A helical minibinder against a CHAD domain protein

An arginine sits near the start of a helix in the CHAD domain-containing protein of Sandarakinorhabdus limnophila, placing a positive charge beside a largely nonpolar surface. This surface is the target of a 67-residue minibinder. All structures and binding effects described here are computed rather than measured.

Target sequence: MLLDLSEWVVLHPPLPTDNARDYAARQLDRCRRKVKNAGQALVDGNDAARHRLRKRVKRLRHAVELFGSLFPASGRRARFMAALLPLQDALGALNDLVVAQSLLARIGSSRVRGAAALIGQTQRPALLATAVKAHEQVMTAPQFWR

Starting binder: MNEKLLEAFKKIFEELIEELEERLKEAAKNGEENSERYKILKEALKIILKIYKRFKRFAREERRKRR

Here is the predicted structure of the unmutated complex.
């Protein structure tokens, strides 16, 4: 769930000493830290943990979209966003496998359930590996707000 | 992953898609287009098509490695 700016400010009030860039930089730092800290979900997490990581990545991308123009390094901003896209894509693909399995289970044929399980077994390890590499790329990408 | 395994998964996807399409046709034929079951079938087909598209890219990359 993405927040508009007013809801964002309510949840994370500015310090009395903040100018716009100071506030934005702290929001970007906080969101990046949450993506960093949630990365363990790719190694040993369950679906709920990976869903939380996906939400953290969406919030970081939204923060870049919301605050990014305050920072003049447009090339670094573009590179940071470019690093985020593969991570978001891989996490979305992992989520698609979860949603597909849930929906196909409700359709209620053993053939359909078997196909869903086999598809998941084939694609999930590669998607997890892609997400791990993409997470590392985000963590090493230039922080345009510094 | 070898060629025979990639072809087996392709067949699994195609059979699954065909079954979902057949169930959608039957539900529409019975006037059930507003039912919860029809909505579930439509969403399942939509998601499976997304997954199949990604599988096809994966299969193309695996074949390129064997050139």
């Amino acid at each position: 769930m993405l927040l508009d700016l007013s809801e964002w400010v309510v949840l994370h009030p500015p310090l009395p000493t903040d100018n716009a860039r100071d506030y934005a930089a702290r929001q970007l730092d906080r969101c990046r830290r949450k993506v960093k800290n949630a990365g363990q979900a790719l190694v040993d997490g369950n679906d709920a943990a990976r869903h939380r990581l996906r939400k953290r990545v969406k919030r970081l991308r939204h923060a870049v979209e919301l605050f990014g123009s305050l920072f003049p390094a447009s090339g670094r901003r573009a590179r940071f966003m470019a690093a985020l896209l593969p991570l978001q894509d891989a996490l979305g693909a992992l989520n698609d496998l979860v949603v597909a399995q849930s929906l196909l289970a409700r359709i209620g044929s053993s053939r359909v359930r078997g196909a869903a399980a086999l598809i998941g077994q084939t694609q999930r390890p590669a998607l997890l590996a892609t997400a791990v590499k993409a997470h590392e790329q985000v963590m090493t990408a230039p922080q345009f707000w510094r | 992953m070898n060629e025979k395994l990639l072809e087996a998964f392709k067949k699994i996807f195609e059979e699954l898609i065909e079954e979902l399409e057949e169930r959608l046709k039957e539900a529409a034929k019975n006037g059930e287009e507003n039912s919860e079951r029809y909505k579930i079938l439509k969403e399942a087909l939509k998601i499976i098509l997304k997954i199949y598209k990604r599988f096809k890219r994966f299969a193309r990359e695996e074949r390129r490695k064997r050139r």

The binder lays two helices against the site. Residues numbered 89 and above belong to the target, and all lower numbers here refer to the binder. Each design is compared with the parent sequence, the best so far, and its substitutions are kept only if it improves on that parent.

The first design combines I12V and K42R. In the first helix, I12 touches target A115, L118 and I119, while K42 in the second has no lasting contact. Together the substitutions strengthen predicted binding, and both are carried forward. V12 retains A115 and L118, and binder K50 settles against D96. A smaller side chain may let the helices seat differently, but neither substitution can be credited alone.

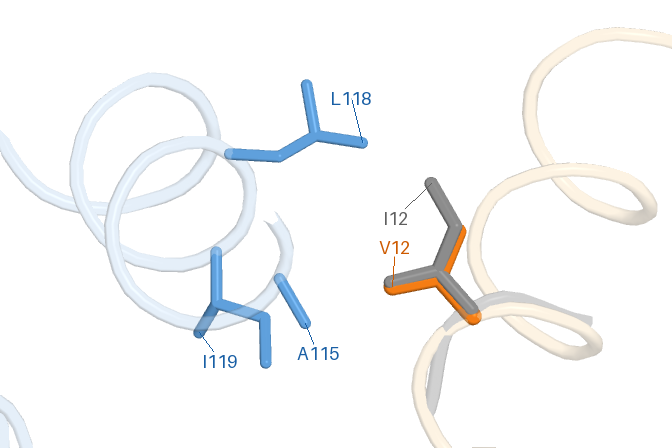
I12V beside A115, L118 and I119, with the old side chain gray, the new one orange and target residues blue. The close-ups each come from a single predicted structure, whose polar contacts are dashed; the text counts only contacts that most of the models share.

E15Y and E43Y replace a glutamate paired with target R111 and another resting on L103. The computed verdict is strongly destabilizing for binding. Y15 lies against R111 and V112, and Y43 against V99 and L103, but R111 loses its salt bridges to both E15 and E19. The added nonpolar contact probably cannot repay the lost charge pairing.

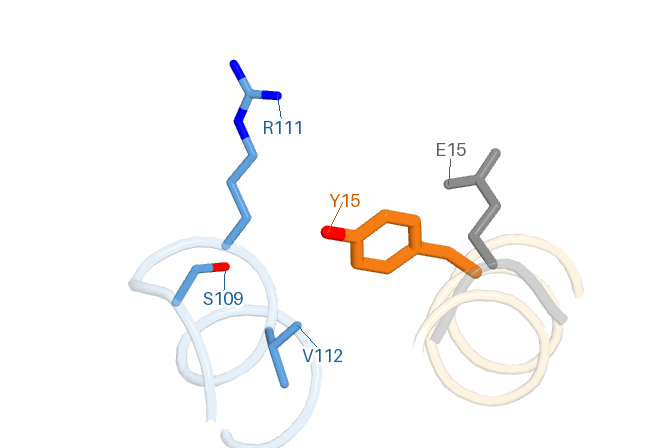
E15Y beside target S109, R111 and V112.

M1L and V12T alter a methionine that grazes target T122 and the valine on A115 and L118. This variant is predicted to bind more weakly than the parent sequence. L1 remains peripheral, while T12 meets A115 and I119. A hydroxyl in these nonpolar surroundings is a plausible cost, although it is not tested separately.

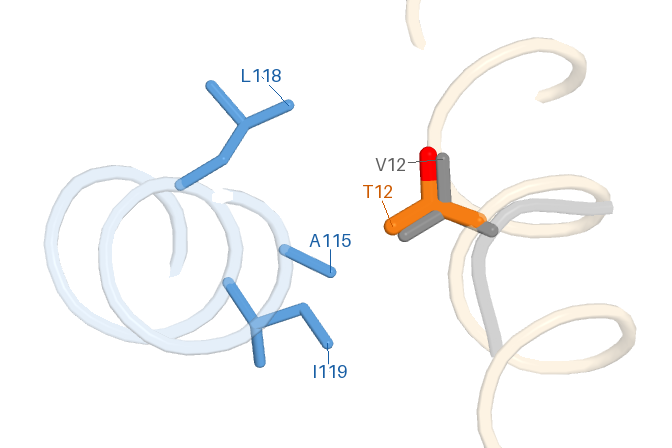
V12T beside target A115, L118 and I119.

I51V shortens a second-helix residue that rests on target D96 and L97. The modelled effect is unfavorable. V51 keeps both partners, but binder R54 leaves L127 and V12 leaves L118. The extra carbon of isoleucine may fill space that helps seat the binder.

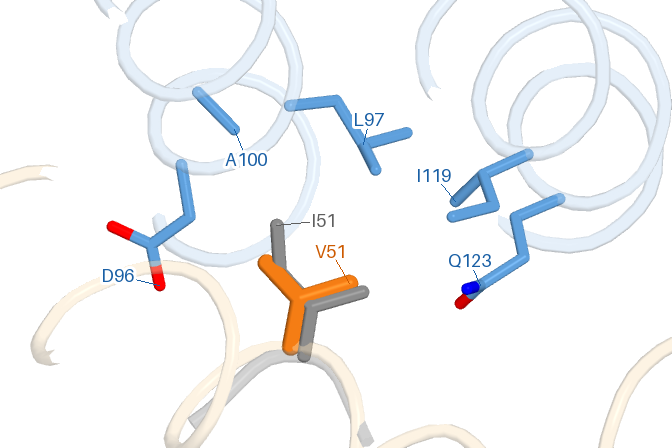
I51V among target D96, L97, A100, I119 and Q123.

E19K reverses a charge paired with target R111, and the accompanying I48V trims a residue on L104. The pair greatly weakens predicted binding. V48 still reaches L104, but K19 puts a positive charge near R111, and the salt bridge from binder E36 to R106 disappears. Repulsion is the likeliest explanation, with a possible contribution from the smaller valine.

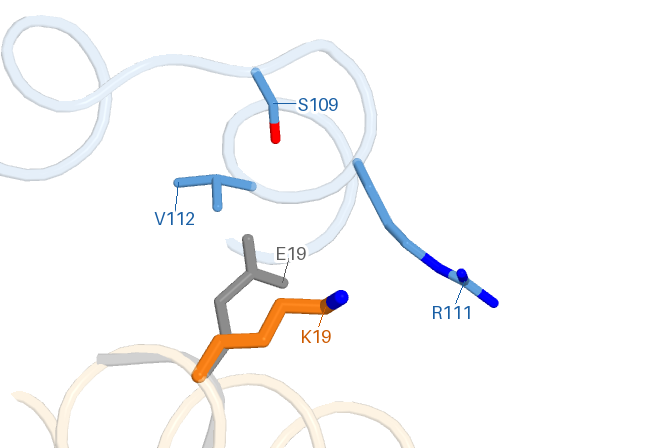
E19K beside target S109, R111 and V112.

I40T puts a polar residue where isoleucine leans on target R106. The prediction is a less stable complex. T40 touches L103 and hydrogen-bonds to R106, yet E36 loses its salt bridge to R106 and binder R37 its hydrogen bond to the I107 backbone. The new bond seems a poor trade for those lost.

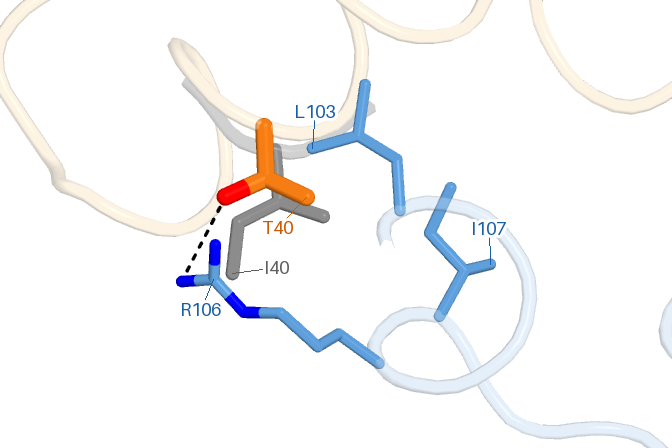
I40T beside target L103, R106 and I107.

L41P replaces a leucine that contacts target I107 from early in the second helix. Binding is predicted to be stronger, and this design becomes the parent sequence. P41 only brushes I107, and binder I47 gains V99, while the links from E19 to R111 and from R37 to I107 lapse. Proline usually strains a helix, and these contacts do not readily explain the gain.

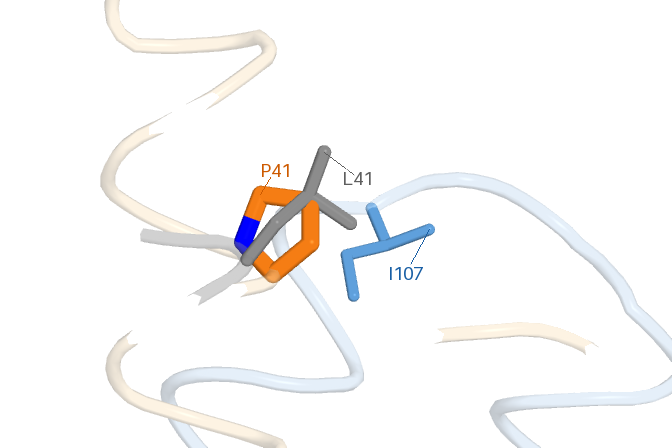
L41P beside target I107.

E19Q removes the charge from a glutamate that now rests on target V112. The computed effect is unfavorable. Q19 makes only glancing contact with R111 and V112. Since the two side chains are similar in size, negative charge near R111 appears useful even without a steady salt bridge.

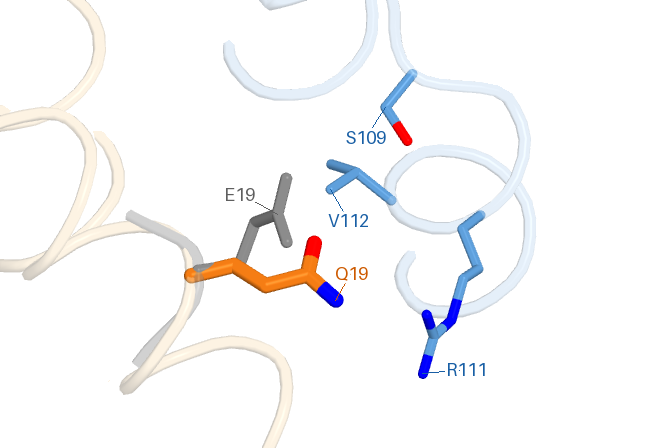
E19Q beside target S109, R111 and V112.

A28E and P41A change an alanine with no regular target contact and the proline at the edge of I107. They leave predicted binding about as it is, and the parent sequence stands. E28 finds no partner, and A41 skims I107 as proline does. This suggests that the earlier gain owes more to removing leucine than to proline's ring.

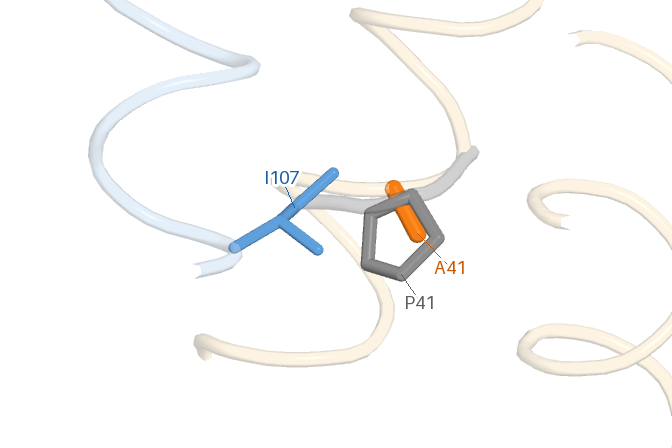
P41A beside target I107.

R54K exchanges an arginine that, in this parent, lies on target A93 and pairs with D96. The modelled complex is strongly destabilized. K54 pairs with D89 instead and gives up A93. Positive charge alone seems insufficient, perhaps because arginine's broad, flat end offers packing and hydrogen bonding that lysine cannot match.

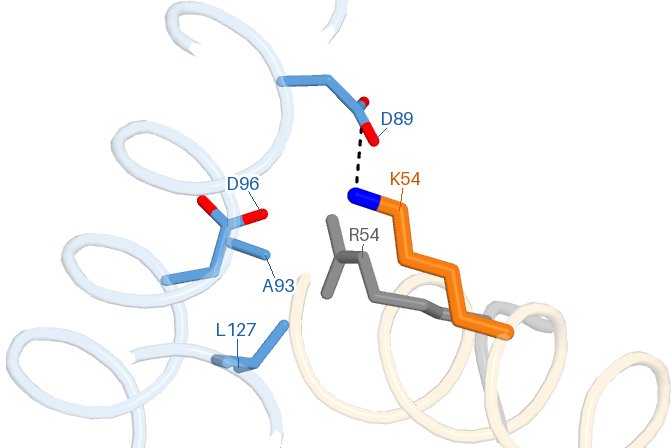
R54K among target D89, A93, D96 and L127.

I51W places the largest side chain where isoleucine meets target D96 and L97. Expected binding is far weaker than that of the parent sequence. No reliable bound arrangement emerges, so new contacts cannot be described. The indole ring is probably too large for the space.

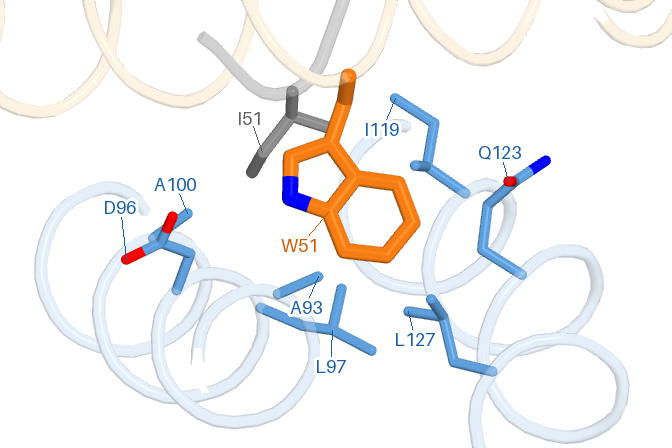
I51W among target A93, D96, L97, A100 and neighboring residues.

F9Y adds a hydroxyl to the ring on target L118 and T122, while V12I restores isoleucine where valine now touches A115 and I119. No appreciable effect is predicted, and neither is kept. Y9 holds the same partners, and I12 adds L118. Either both are tolerated or their effects cancel, which leaves any advantage of valine uncertain.

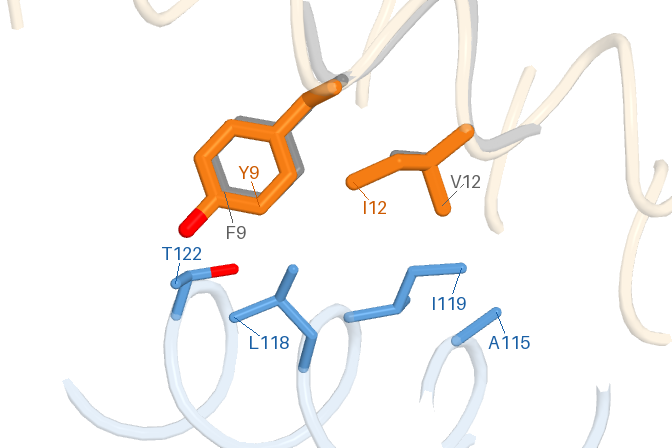
V12I and F9Y beside target A115, L118, I119 and T122.

F13N and E19L replace a phenylalanine on target I119 and the glutamate on V112. Together they weaken computed binding. N13 still touches I119 and L19 lies against R111 and V112, but binder R23 leaves I107. Reduced nonpolar cover for I119 and lost charge near R111 could each contribute.

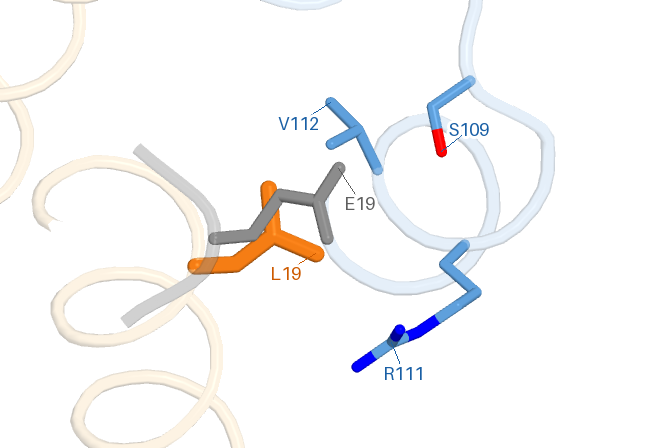
E19L beside target S109, R111 and V112.

A44M lengthens an alanine that lightly touches target L103, L104 and I107. The predicted verdict is severely destabilizing, and the binder can no longer be placed on the target with confidence. The helices probably approach too closely here to admit methionine, so light contact need not mean spare room.

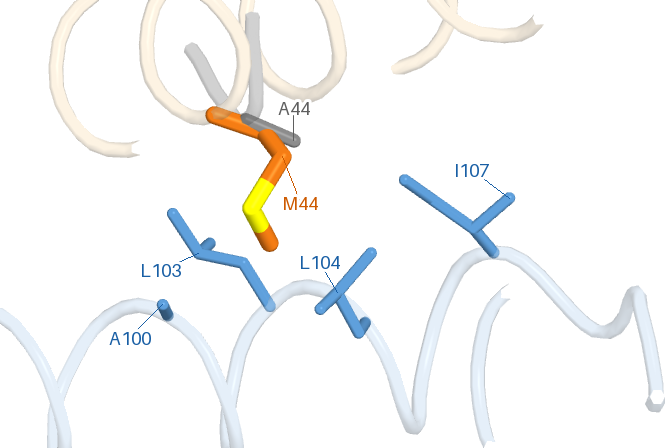
A44M among target A100, L103, L104 and I107.

F9M swaps the ring on target L118 and T122 for a flexible chain. Modelled binding is stronger than that of the parent sequence, and the substitution is carried forward. M9 keeps both partners and adds I119, while binder L16 gains A115 and E19 recovers its salt bridge to R111. Methionine may follow this surface more closely than a rigid ring can.

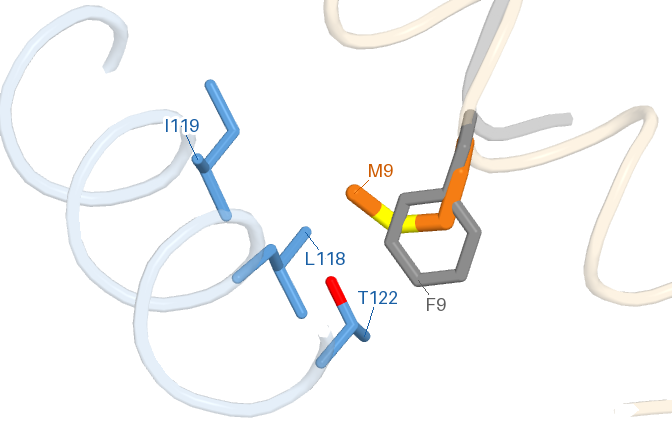
F9M beside target L118, I119 and T122.

F13L puts a smaller nonpolar residue in place of the ring on target I119. The prediction is unfavorable. L13 still meets I119, but binder L16, E19 and I48 lose A115, V112 and L104, respectively. The ring's bulk may support the fit of both binder helices.

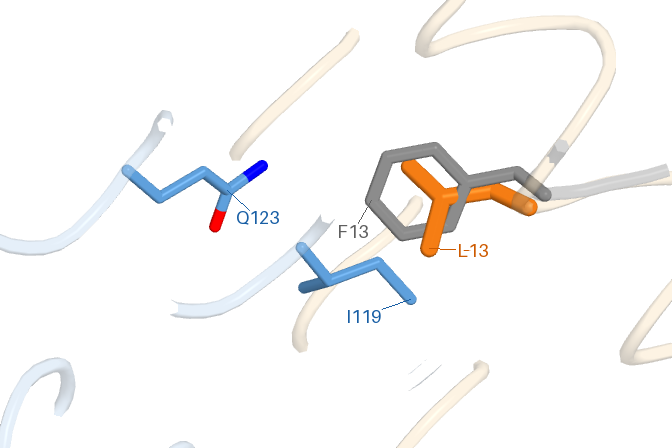
F13L beside target I119 and Q123.

I40F enlarges a residue that now contacts target L103, R106 and I107. It weakens predicted binding. F40 keeps L103 and R106 but loses I107, and E36 again parts from R106. As with threonine, the replacement appears to disturb an arrangement that isoleucine supports.

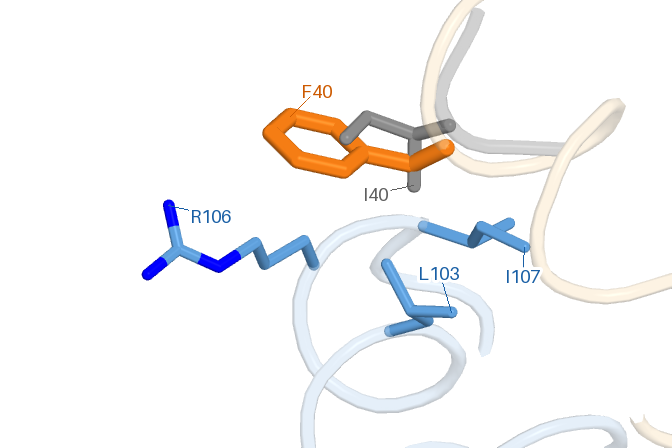
I40F beside target L103, R106 and I107.

L16D introduces a charge where leucine nestles against target L104, V112 and A115. The computed complex is much less stable. D16 hydrogen-bonds to the A115 backbone but no longer reaches L104, and binder L20 and R23 lose L104 and I107, respectively. Stripping water from a carboxylate in this nonpolar patch probably costs far more than the bond returns.

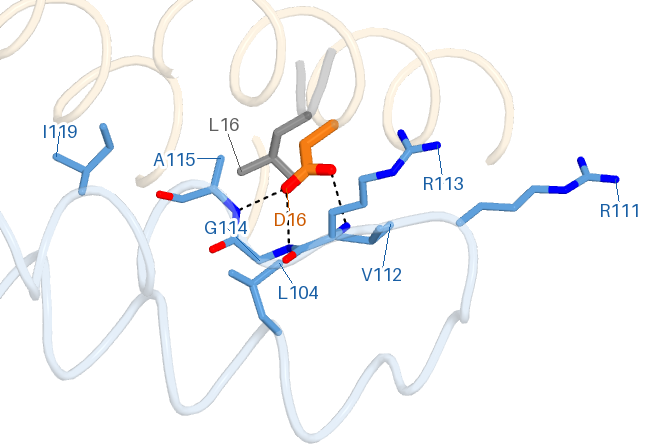
L16D among target L104, R111, V112, A115 and neighboring residues.

The best design carries F9M, I12V, L41P and K42R. It is predicted to bind far better than the starting binder, with a confidently modelled interface.

Final binder: MNEKLLEAMKKVFEELIEELEERLKEAAKNGEENSERYKIPREALKIILKIYKRFKRFAREERRKRR

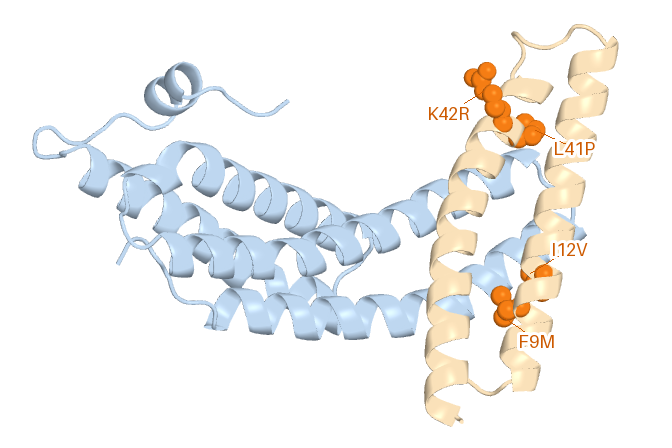
The final complex, with the target pale blue, the binder pale orange and side chains that differ from the start as orange spheres.

The predictions favor a closely fitted nonpolar face. On the binder's first helix, this means flexible methionine at 9, valine or perhaps isoleucine at 12, phenylalanine at 13 and leucine at 16, together covering target L104, V112, A115, L118, I119 and T122. On the second, it means isoleucine at 40 against L103, R106 and I107, a compact residue at 41, alanine at 44, and isoleucine at 51 against D96 and L97.

Around that face they favor complementary charges: glutamate at 19, and possibly 15, near target R111, and arginine at 54 near D89 and D96. Binder E36 and K50 also pair with R106 and D96, respectively, although neither is varied. The changes to avoid, by these predictions, are polar groups in the nonpolar face, loss or reversal of negative charge near R111, lysine at 54, added bulk at 40, 44 or 51, and trimming at 13 or 51.